# Varying an antibody Fv against a bacterial restriction enzyme domain protein

The starting design was an antibody Fv that sat across strands, loops and the end of a helix on its target, a bacterial type I restriction enzyme R protein N-terminal domain-containing protein.

Target sequence: MRATIFDPVRRKRVALTPEEDVRQQLIKMLSQERGYPLALMTCEFSIILNGRSFRGDLVIHSREGMPVMIAECKAPYIKLTRETFDQILTYNASLGVKHILLTNGRDTYFASLNVESGKFEYKSEIPDYNELSQK

Starting design: VH: QVQLVQSGAEVKKPGASVKVSCKAFGYTFTDHSMHWVRQAPGQGLEWVGWISPEEGDTNYAQKFQGRVTMTRDTSISTAYMELSRLRSDDTAVYYCARDNVNVMSLDIWGQGTMVTVSS VL: DIQMTQSPSSVSASVGDRVTIACRASESFGVDLNWYQQRPGKAPQLLIYAANILHSGVPSRFSGSGSGTDFTLTINSLQPEDFATYYCQQYYIETGTFGGGTKLEIK

Structure prediction before any mutation:
Amino acid sequence: MRATIFDPVRRKRVALTPEEDVRQQLIKMLSQERGYPLALMTCEFSIILNGRSFRGDLVIHSREGMPVMIAECKAPYIKLTRETFDQILTYNASLGVKHILLTNGRDTYFASLNVESGKFEYKSEIPDYNELSQK
Amino acid sequence: QVQLVQSGAEVKKPGASVKVSCKAFGYTFTDHSMHWVRQAPGQGLEWVGWISPEEGDTNYAQKFQGRVTMTRDTSISTAYMELSRLRSDDTAVYYCARDNVNVMSLDIWGQGTMVTVSS
Amino acid sequence: DIQMTQSPSSVSASVGDRVTIACRASESFGVDLNWYQQRPGKAPQLLIYAANILHSGVPSRFSGSGSGTDFTLTINSLQPEDFATYYCQQYYIETGTFGGGTKLEIK
Repeated sequence: MRATIFDPVRRKRVALTPEEDVRQQLIKMLSQERGYPLALMTCEFSIILNGRSFRGDLVIHSREGMPVMIAECKAPYIKLTRETFDQILTYNASLGVKHILLTNGRDTYFASLNVESGKFEYKSEIPDYNELSQK
Repeated sequence: QVQLVQSGAEVKKPGASVKVSCKAFGYTFTDHSMHWVRQAPGQGLEWVGWISPEEGDTNYAQKFQGRVTMTRDTSISTAYMELSRLRSDDTAVYYCARDNVNVMSLDIWGQGTMVTVSS
Repeated sequence: DIQMTQSPSSVSASVGDRVTIACRASESFGVDLNWYQQRPGKAPQLLIYAANILHSGVPSRFSGSGSGTDFTLTINSLQPEDFATYYCQQYYIETGTFGGGTKLEIK
């Protein structure tokens, strides 16, 4: 039995773990249902800020090449809580990335940075790509 | 600067095998999958398969399963495609093409290798 | 597998014309569709990826649009060097499927 899955973002087969299955389901939904170009997604993208390395699990870029969303994927058996998501929002607040998503394939948290308040606002729905990259 | 250079033209008889090479220059060979695409005279592009140079795993079009073998030598940044039990309808130009993860496309193509299968 | 159907199979046009080439997929796959240009005797060259993003160095007279199953390539104000065969390619699944090609000929 194969223990791999094709990853269209990295365009190679990768080990199929429970977390990877969640990531691949998210990629498929964003691409096929929300119009996110695979060409503008990267896995394990590193952002260097003040000598520290921050690594996004799945990063979505604008058509201009700037990171605009960070998505963190967890295995389905990892319980997600609002408190965990708030910690992720705090950790990512200084990166300048407007949208943050956390999912385990069953529960999904999504928030967008309100540029006027400087605070993330929870959203009930992941936007289509064209809405995501609008200013 | 980035380029793919393929081996020269081949003339083969039916039933023989051919092995085409594709040497990569100007990028990290193991970062990108290599695709093989063929084009019969006057016809369109037909995907043959891909190889991941890092792990050596492959995926072939169903039409070629059992007749094609893709390999690579990472020490010389070279990919290979071998097609066996050749038939006259395997006459085509065979291209290698880099699958560039950053643009999600076959962005650099080799010059092509003509393989002619005739009695 | 996703099948790609291009139309028309050939088109005759003059320098300065606007040409539109269509590509249709047998099932929806999102927006990652590529366009390639192939001049006679040459290898294909990437023209557009992700339906509408121009590859580096491609003139702005080329544009692409579409999503899901229906995609178009448009060339505004044809130039002599644009007479070539154009191929679409879906790129979502592990196997990249090409359309049958559209030959653009000078009238």

HC and LC mark the binder's heavy and light chains, and residues with neither label belong to the target. Numbering is sequential along each chain.

On one side of the site, HC Asp99 and LC Glu94 formed salt bridges with Arg11 and Arg13 respectively, while HC Trp50 rested against Phe6. On the other, HC Met104 and several LC residues covered the loop from Gly35 to Leu40. All structures and binding effects described here came from computation, not measurement.

## HC serine 33 to threonine and HC aspartate 57 to serine

HC Ser33 in CDR-H1 grazed Arg11, and HC Asp57 in CDR-H2 had no lasting target contact. In this variant, predicted binding was about as strong as in the starting design, which was kept. HC Thr33 hydrogen-bonded to the Arg11 backbone without evident benefit, and HC Ser57 stayed out of contact.

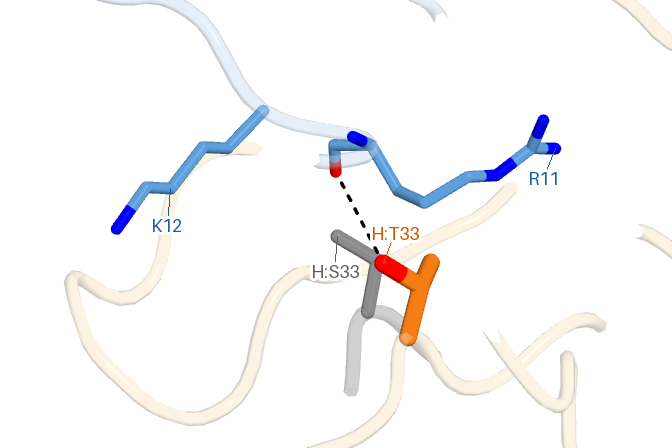
HC serine 33 to threonine beside Arg11 and Lys12, with the old side chain gray, the new one orange and target residues blue. Here and below, any dashes link polar atoms that lie close in one sampled model; the text counts only contacts that most of the models share.

## HC serine 52 to aspartate and HC methionine 104 to asparagine

HC Ser52 in CDR-H2 lacked a steady partner, while HC Met104 in CDR-H3 lay against Arg11, Leu38 and Ala39. Relative to the start, predicted binding improved greatly, making this the best design so far.

HC Asp52 brushed Lys12, and HC Asn104 kept Leu38 and Ala39 but left Arg11. An acid near lysine may have helped, as may less bulk beside Arg11, but the two effects were not separated.

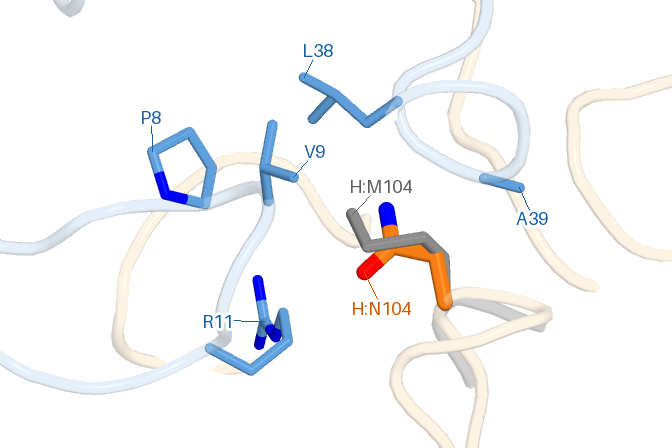
HC methionine 104 to asparagine among Arg11, Leu38 and Ala39.

## HC valine 103 to leucine and HC asparagine 104 to leucine

In CDR-H3, HC Val103 just reached Ala39, and HC Asn104 rested on Leu38 and Ala39. The prediction placed this variant below the best design so far.

HC Leu103 remained peripheral, HC Leu104 pressed on Arg11 as methionine had, and HC Trp50 lost its packing with Arg13. A small polar residue may suit HC position 104 better than a greasy one.

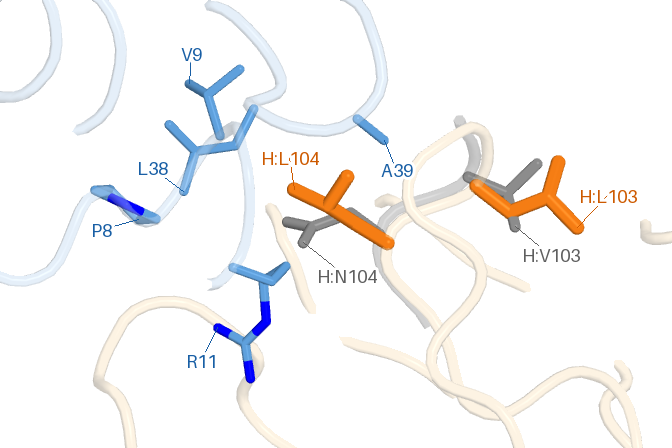
HC valine 103 and HC asparagine 104, each to leucine, near Arg11, Leu38 and Ala39.

## HC tryptophan 50 to alanine and LC tyrosine 92 to histidine

HC Trp50 in CDR-H2 covered Phe6 and Arg13, and LC Tyr92 in CDR-L3 covered Gln32 and Leu38. With these mutations, the binder was predicted to hold the target far less tightly. No reliable pose emerged, though shrinking two aromatics plausibly removed packing on both sides of the site.

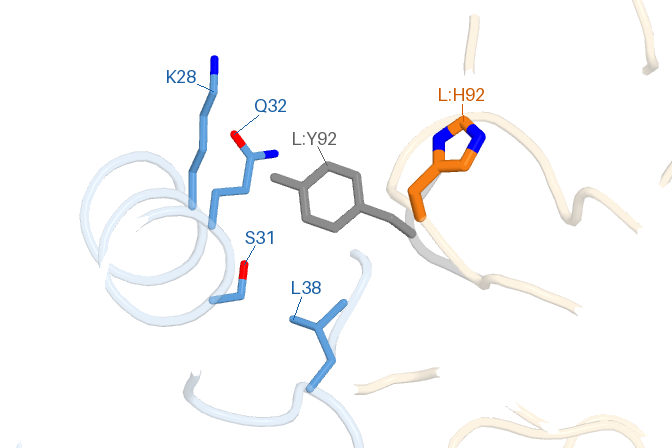
LC tyrosine 92 to histidine near Gln32 and Leu38.

## LC glycine 30 to asparagine, LC leucine 33 to valine and LC glutamate 94 to aspartate

In CDR-L1, LC Gly30 skimmed Ser31 and Gln32, and LC Leu33 had no stable contact. LC Glu94 in CDR-L3 lay against Phe6 and paired with Arg13. Computed binding was far weaker than in the best design so far.

The variant could not be placed confidently. Aspartate may have been too short for Arg13, or CDR-L1 may have changed shape.

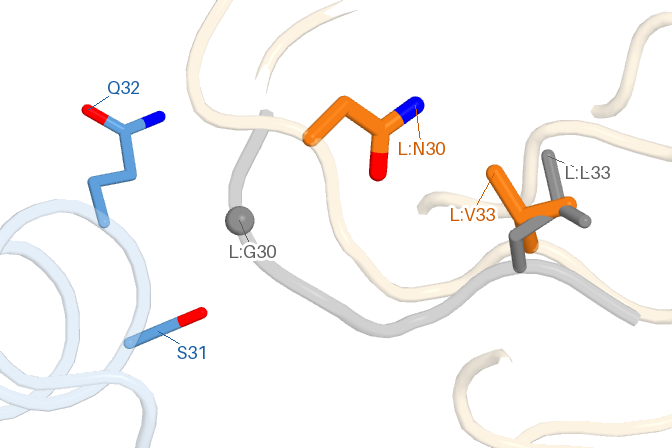
LC glycine 30 to asparagine and LC leucine 33 to valine, overlaid on the earlier pose near Ser31 and Gln32.

## LC valine 31 to glutamate and LC alanine 50 to methionine

LC Val31 in CDR-L1 sat against Gly35 and Pro37, while LC Ala50 in CDR-L2 lightly touched Pro37 and Ala39. Against the best design so far, modelled binding deteriorated sharply. The pose was uncertain, but charge and extra bulk probably fitted this largely nonpolar loop poorly.

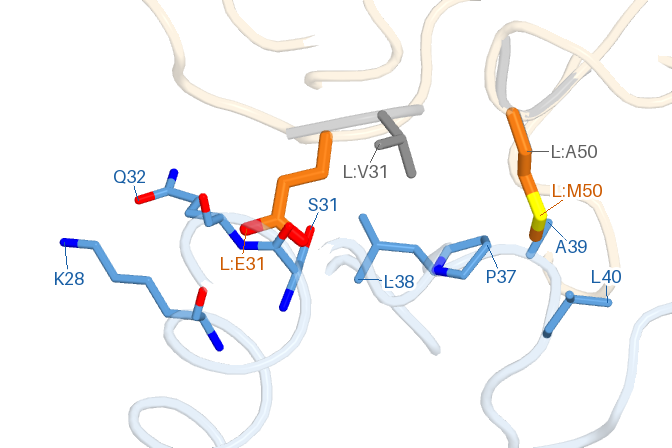
LC valine 31 to glutamate and LC alanine 50 to methionine, overlaid on the earlier pose near Pro37 and Ala39.

## HC serine 33 to aspartate and LC isoleucine 53 to leucine

In the best design so far, HC Ser33 hydrogen-bonded to the Arg11 backbone, and LC Ile53 in CDR-L2 met Leu40. The calculation ranked the variant far below that design.

LC Leu53 kept Leu40 and added Arg63, but HC Asp33 lost the hydrogen bond. Packing of HC Trp50 on Arg13 and HC Asp99 on Arg11 also disappeared, suggesting trouble on the HC side.

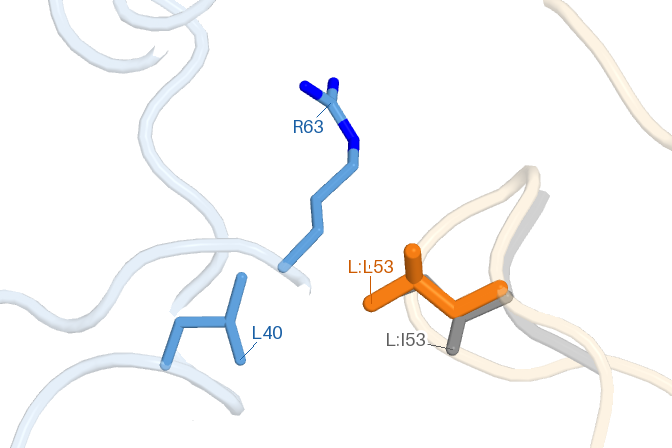
LC isoleucine 53 to leucine beside Leu40 and Arg63.

## LC aspartate 32 to asparagine and LC glutamate 94 to aspartate

LC Asp32 in CDR-L1 leaned on Pro37 and Leu38 and hydrogen-bonded to the Leu38 and Ala39 backbone. LC Glu94 bridged to Arg13. With both changed, the binder appeared in the model to bind less tightly.

LC Asn32 kept Leu38 and gained a bond to Ser31, but lost Pro37 and Ala39. LC Asp94 made no salt bridge, and LC Tyr91 lost a backbone bond to Arg11. A new bond from HC Asn104 to the Pro8 backbone apparently could not compensate.

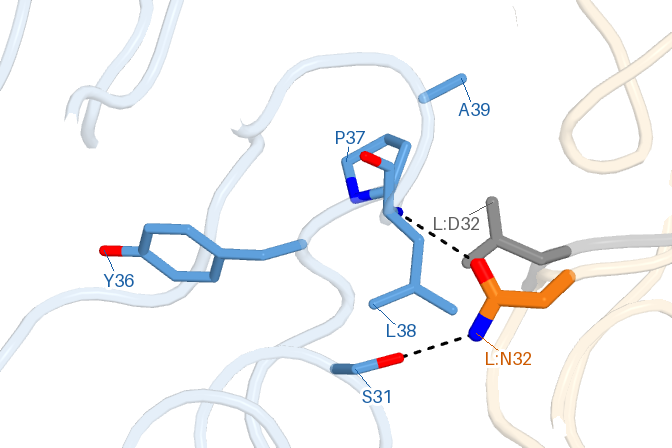
LC aspartate 32 to asparagine beside Ser31, Pro37, Leu38 and Ala39.

## HC asparagine 104 to leucine and LC glycine 30 to aspartate

HC Asn104 contacted Leu38 and Ala39, and LC Gly30 lay at the edge of Ser31 and Gln32. Binding was predicted to be much weaker than in the best design so far. There was no dependable pose, but the drop exceeded that of the earlier HC Leu104 variant, hinting that replacing the glycine carried its own cost.

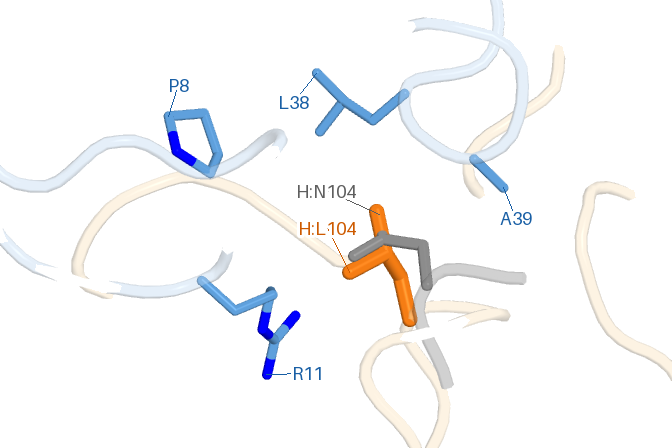
HC asparagine 104 to leucine near Arg11, Leu38 and Ala39.

## LC phenylalanine 29 to tyrosine and LC glutamate 94 to arginine

LC Phe29 in CDR-L1 grazed Ser31 and Gln32, while LC Glu94 engaged Phe6 and Arg13. Relative to the best design so far, expected binding fell steeply. The model did not settle on a pose, though repulsion between the new arginine and Arg13 was a likely contributor.

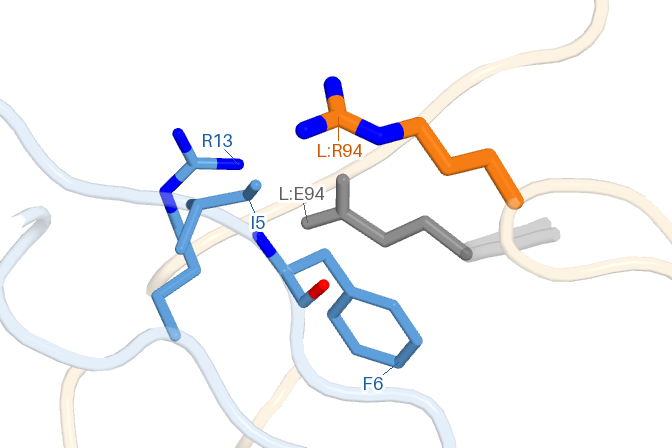
LC glutamate 94 to arginine near Phe6 and Arg13.

## HC tryptophan 50 to valine and LC phenylalanine 29 to isoleucine

HC Trp50 spanned Phe6 and Arg13, whereas LC Phe29 only skimmed the helix. The prediction put this pair far below the best design so far.

HC Val50 lost steady contact, and LC Ile29 scarcely reached Gln32. Some contacts formed elsewhere, but hydrogen bonds to the Arg11 and Ala39 backbones broke. Valine was probably too small to replace the indole ring.

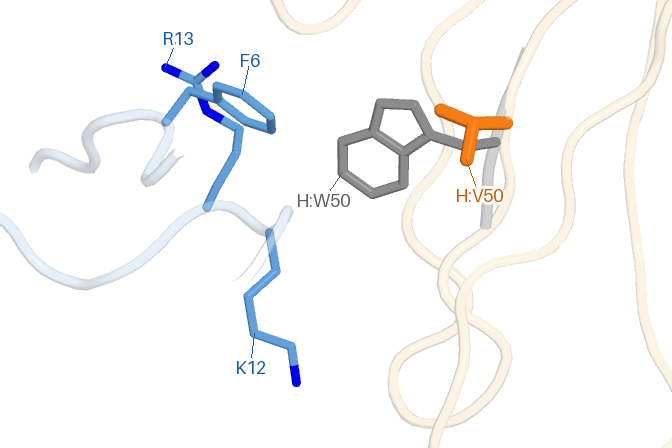
HC tryptophan 50 to valine near Phe6, Lys12 and Arg13.

## HC asparagine 102 to arginine, LC serine 28 to threonine and LC isoleucine 93 to phenylalanine

All three made glancing contacts: HC Asn102 in CDR-H3 with Ala39, LC Ser28 in CDR-L1 with Gln32, and LC Ile93 in CDR-L3 with Phe6 and Arg11. With these mutations, the binder was predicted to bind more tightly, and all three were carried forward.

HC Arg102 and LC Thr28 stayed peripheral, while the backbones of LC Phe93 and LC Tyr92 hydrogen-bonded to Arg11, and HC Val101 met Arg10. These gains may have outweighed losing the HC Asp99 salt bridge and the bond from LC Asp32 to Ala39.

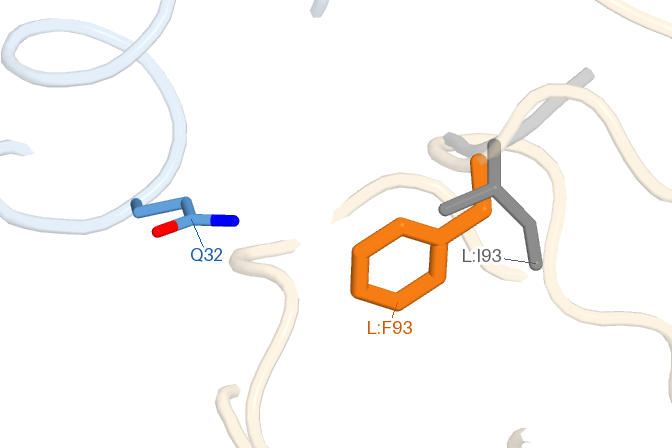
LC isoleucine 93 to phenylalanine, shown with Gln32.

## HC serine 105 to proline and LC aspartate 32 to threonine

HC Ser105 in CDR-H3 had no regular target partner, while LC Asp32 held Pro37 and Leu38. Modelled binding was far weaker than in the best design so far, with no trustworthy pose. Proline could have distorted CDR-H3, or threonine could have failed to grip the Leu38 backbone.

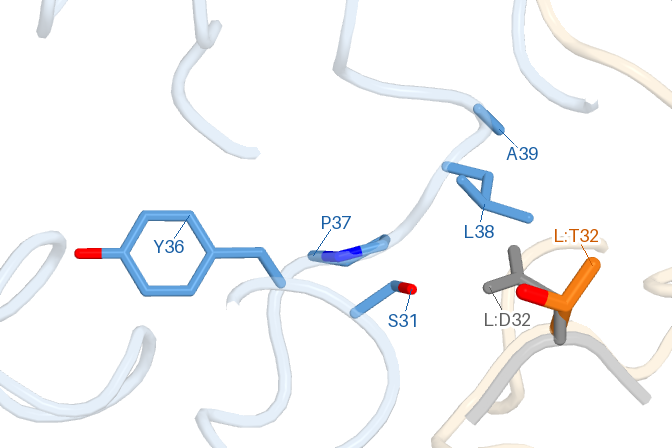
LC aspartate 32 to threonine near Pro37, Leu38 and Ala39.

## LC phenylalanine 29 to threonine and LC asparagine 52 to aspartate

LC Phe29 brushed Ser31 and Gln32, and LC Asn52 in CDR-L2 just reached Arg63. Predicted binding improved, and this variant became the best design so far.

LC Asp52 formed a salt bridge with Arg63, and LC Thr29 grazed Ser31. LC Asp32 traded its Pro37 packing for a hydrogen bond to Ser31. Either the charge pair or a resettled CDR-L1 could explain the gain.

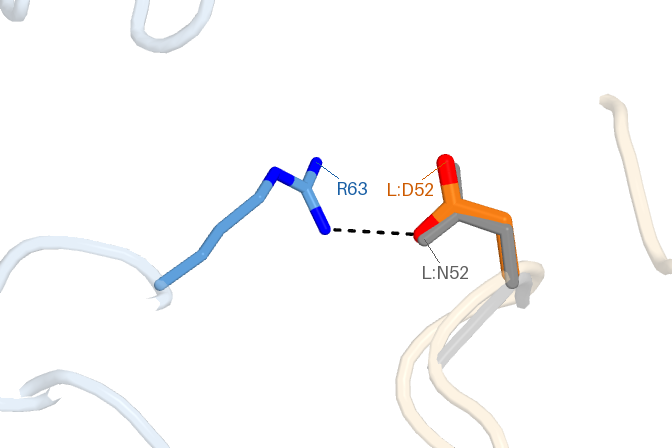
LC asparagine 52 to aspartate beside Arg63.

## LC aspartate 52 to leucine and LC tyrosine 91 to phenylalanine

LC Asp52 paired with Arg63, and LC Tyr91 in CDR-L3 held Arg11 through packing and a backbone hydrogen bond. The calculation placed the variant about level with the best design so far, which was kept.

LC Leu52 lay against Arg63, and LC Phe91 retained both Arg11 contacts, although LC Tyr92 lost its bond there. Neither the salt bridge nor the tyrosine hydroxyl seemed essential.

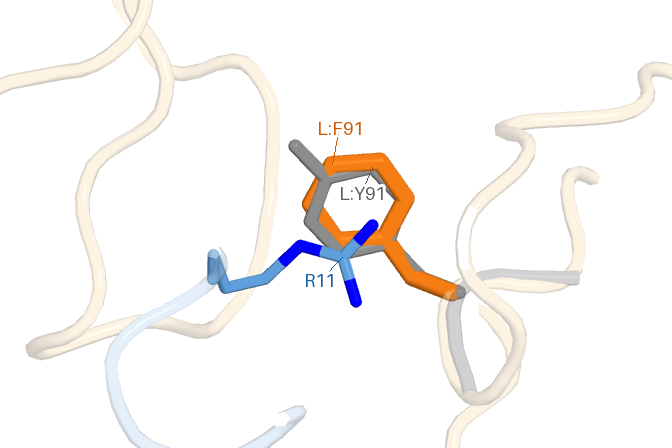
LC tyrosine 91 to phenylalanine beside Arg11.

## HC arginine 102 to leucine, LC threonine 29 to histidine and LC tyrosine 92 to leucine

HC Arg102 skimmed Ala39 and Thr42, and LC Thr29 skimmed Ser31. LC Tyr92 covered Ser31, Gln32 and Leu38 while its backbone bonded to Arg11. With all three replaced, the binder was expected to bind far less tightly.

HC Leu102 and LC His29 remained marginal, and LC Leu92 kept only Gln32. Losing the tyrosine's broad coverage was the likeliest cause, despite regained contacts with Pro37, Ala39 and Leu40.

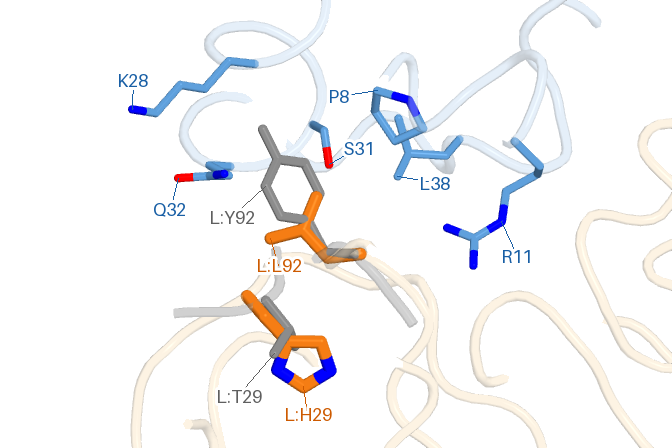
LC tyrosine 92 to leucine and LC threonine 29 to histidine near Arg11, Ser31, Gln32 and Leu38.

## LC valine 31 to isoleucine, LC isoleucine 53 to asparagine and LC glutamate 94 to aspartate

LC Val31 rested on Gly35 and Pro37, LC Ile53 lightly touched Leu40 and Arg63, and LC Glu94 engaged Phe6 and Arg13. Predicted binding was far weaker than in the best design so far. Without a reliable pose the cause stayed open, though every variant that shortened LC Glu94 had lost ground.

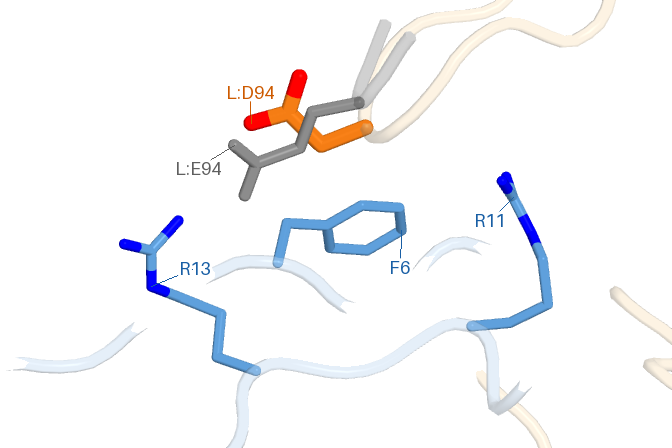
LC glutamate 94 to aspartate near Phe6, Arg11 and Arg13.

## The best design and what the target wants

The best design overall was the variant that introduced LC Thr29 and LC Asp52. It also carried HC Asp52, HC Arg102, HC Asn104, LC Thr28 and LC Phe93. It was predicted to bind far better than the start, with a confidently modelled interface.

Final design: VH: QVQLVQSGAEVKKPGASVKVSCKAFGYTFTDHSMHWVRQAPGQGLEWVGWIDPEEGDTNYAQKFQGRVTMTRDTSISTAYMELSRLRSDDTAVYYCARDNVRVNSLDIWGQGTMVTVSS VL: DIQMTQSPSSVSASVGDRVTIACRASETTGVDLNWYQQRPGKAPQLLIYAADILHSGVPSRFSGSGSGTDFTLTINSLQPEDFATYYCQQYYFETGTFGGGTKLEIK

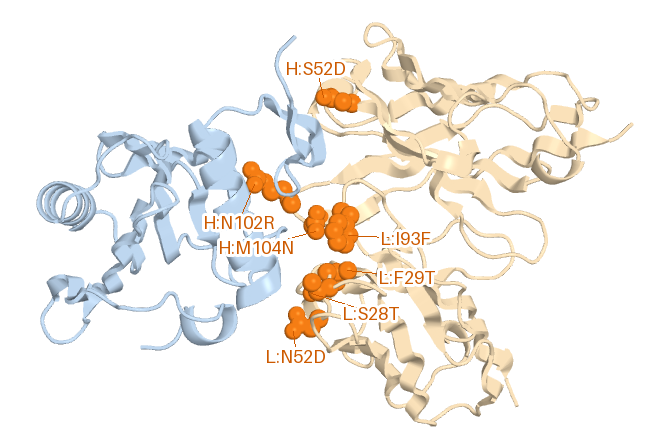
The final complex, with the target pale blue, the binder pale orange and side chains that differ from the start as orange spheres.

Because mutations always came in groups, preferences at single positions are inferences. At Phe6 and Arg13, the predictions favored a large aromatic at HC 50 and an acid with glutamate's reach at LC 94. Around Arg11, they favored an aromatic at LC 91 and hydrogen bonds from the CDR-L3 backbone.

Along the helix end and adjoining loop, they favored tyrosine at LC 92, a compact hydrophobe at LC 31, aspartate at LC 32 and a small polar residue at HC 104. Arg63 accepted either an acid or leucine at LC 52.

The predictions argued against shrinking the aromatics at HC 50 and LC 92, shortening LC Glu94 or reversing its charge, and adding bulk or charge at LC 30 and LC 31.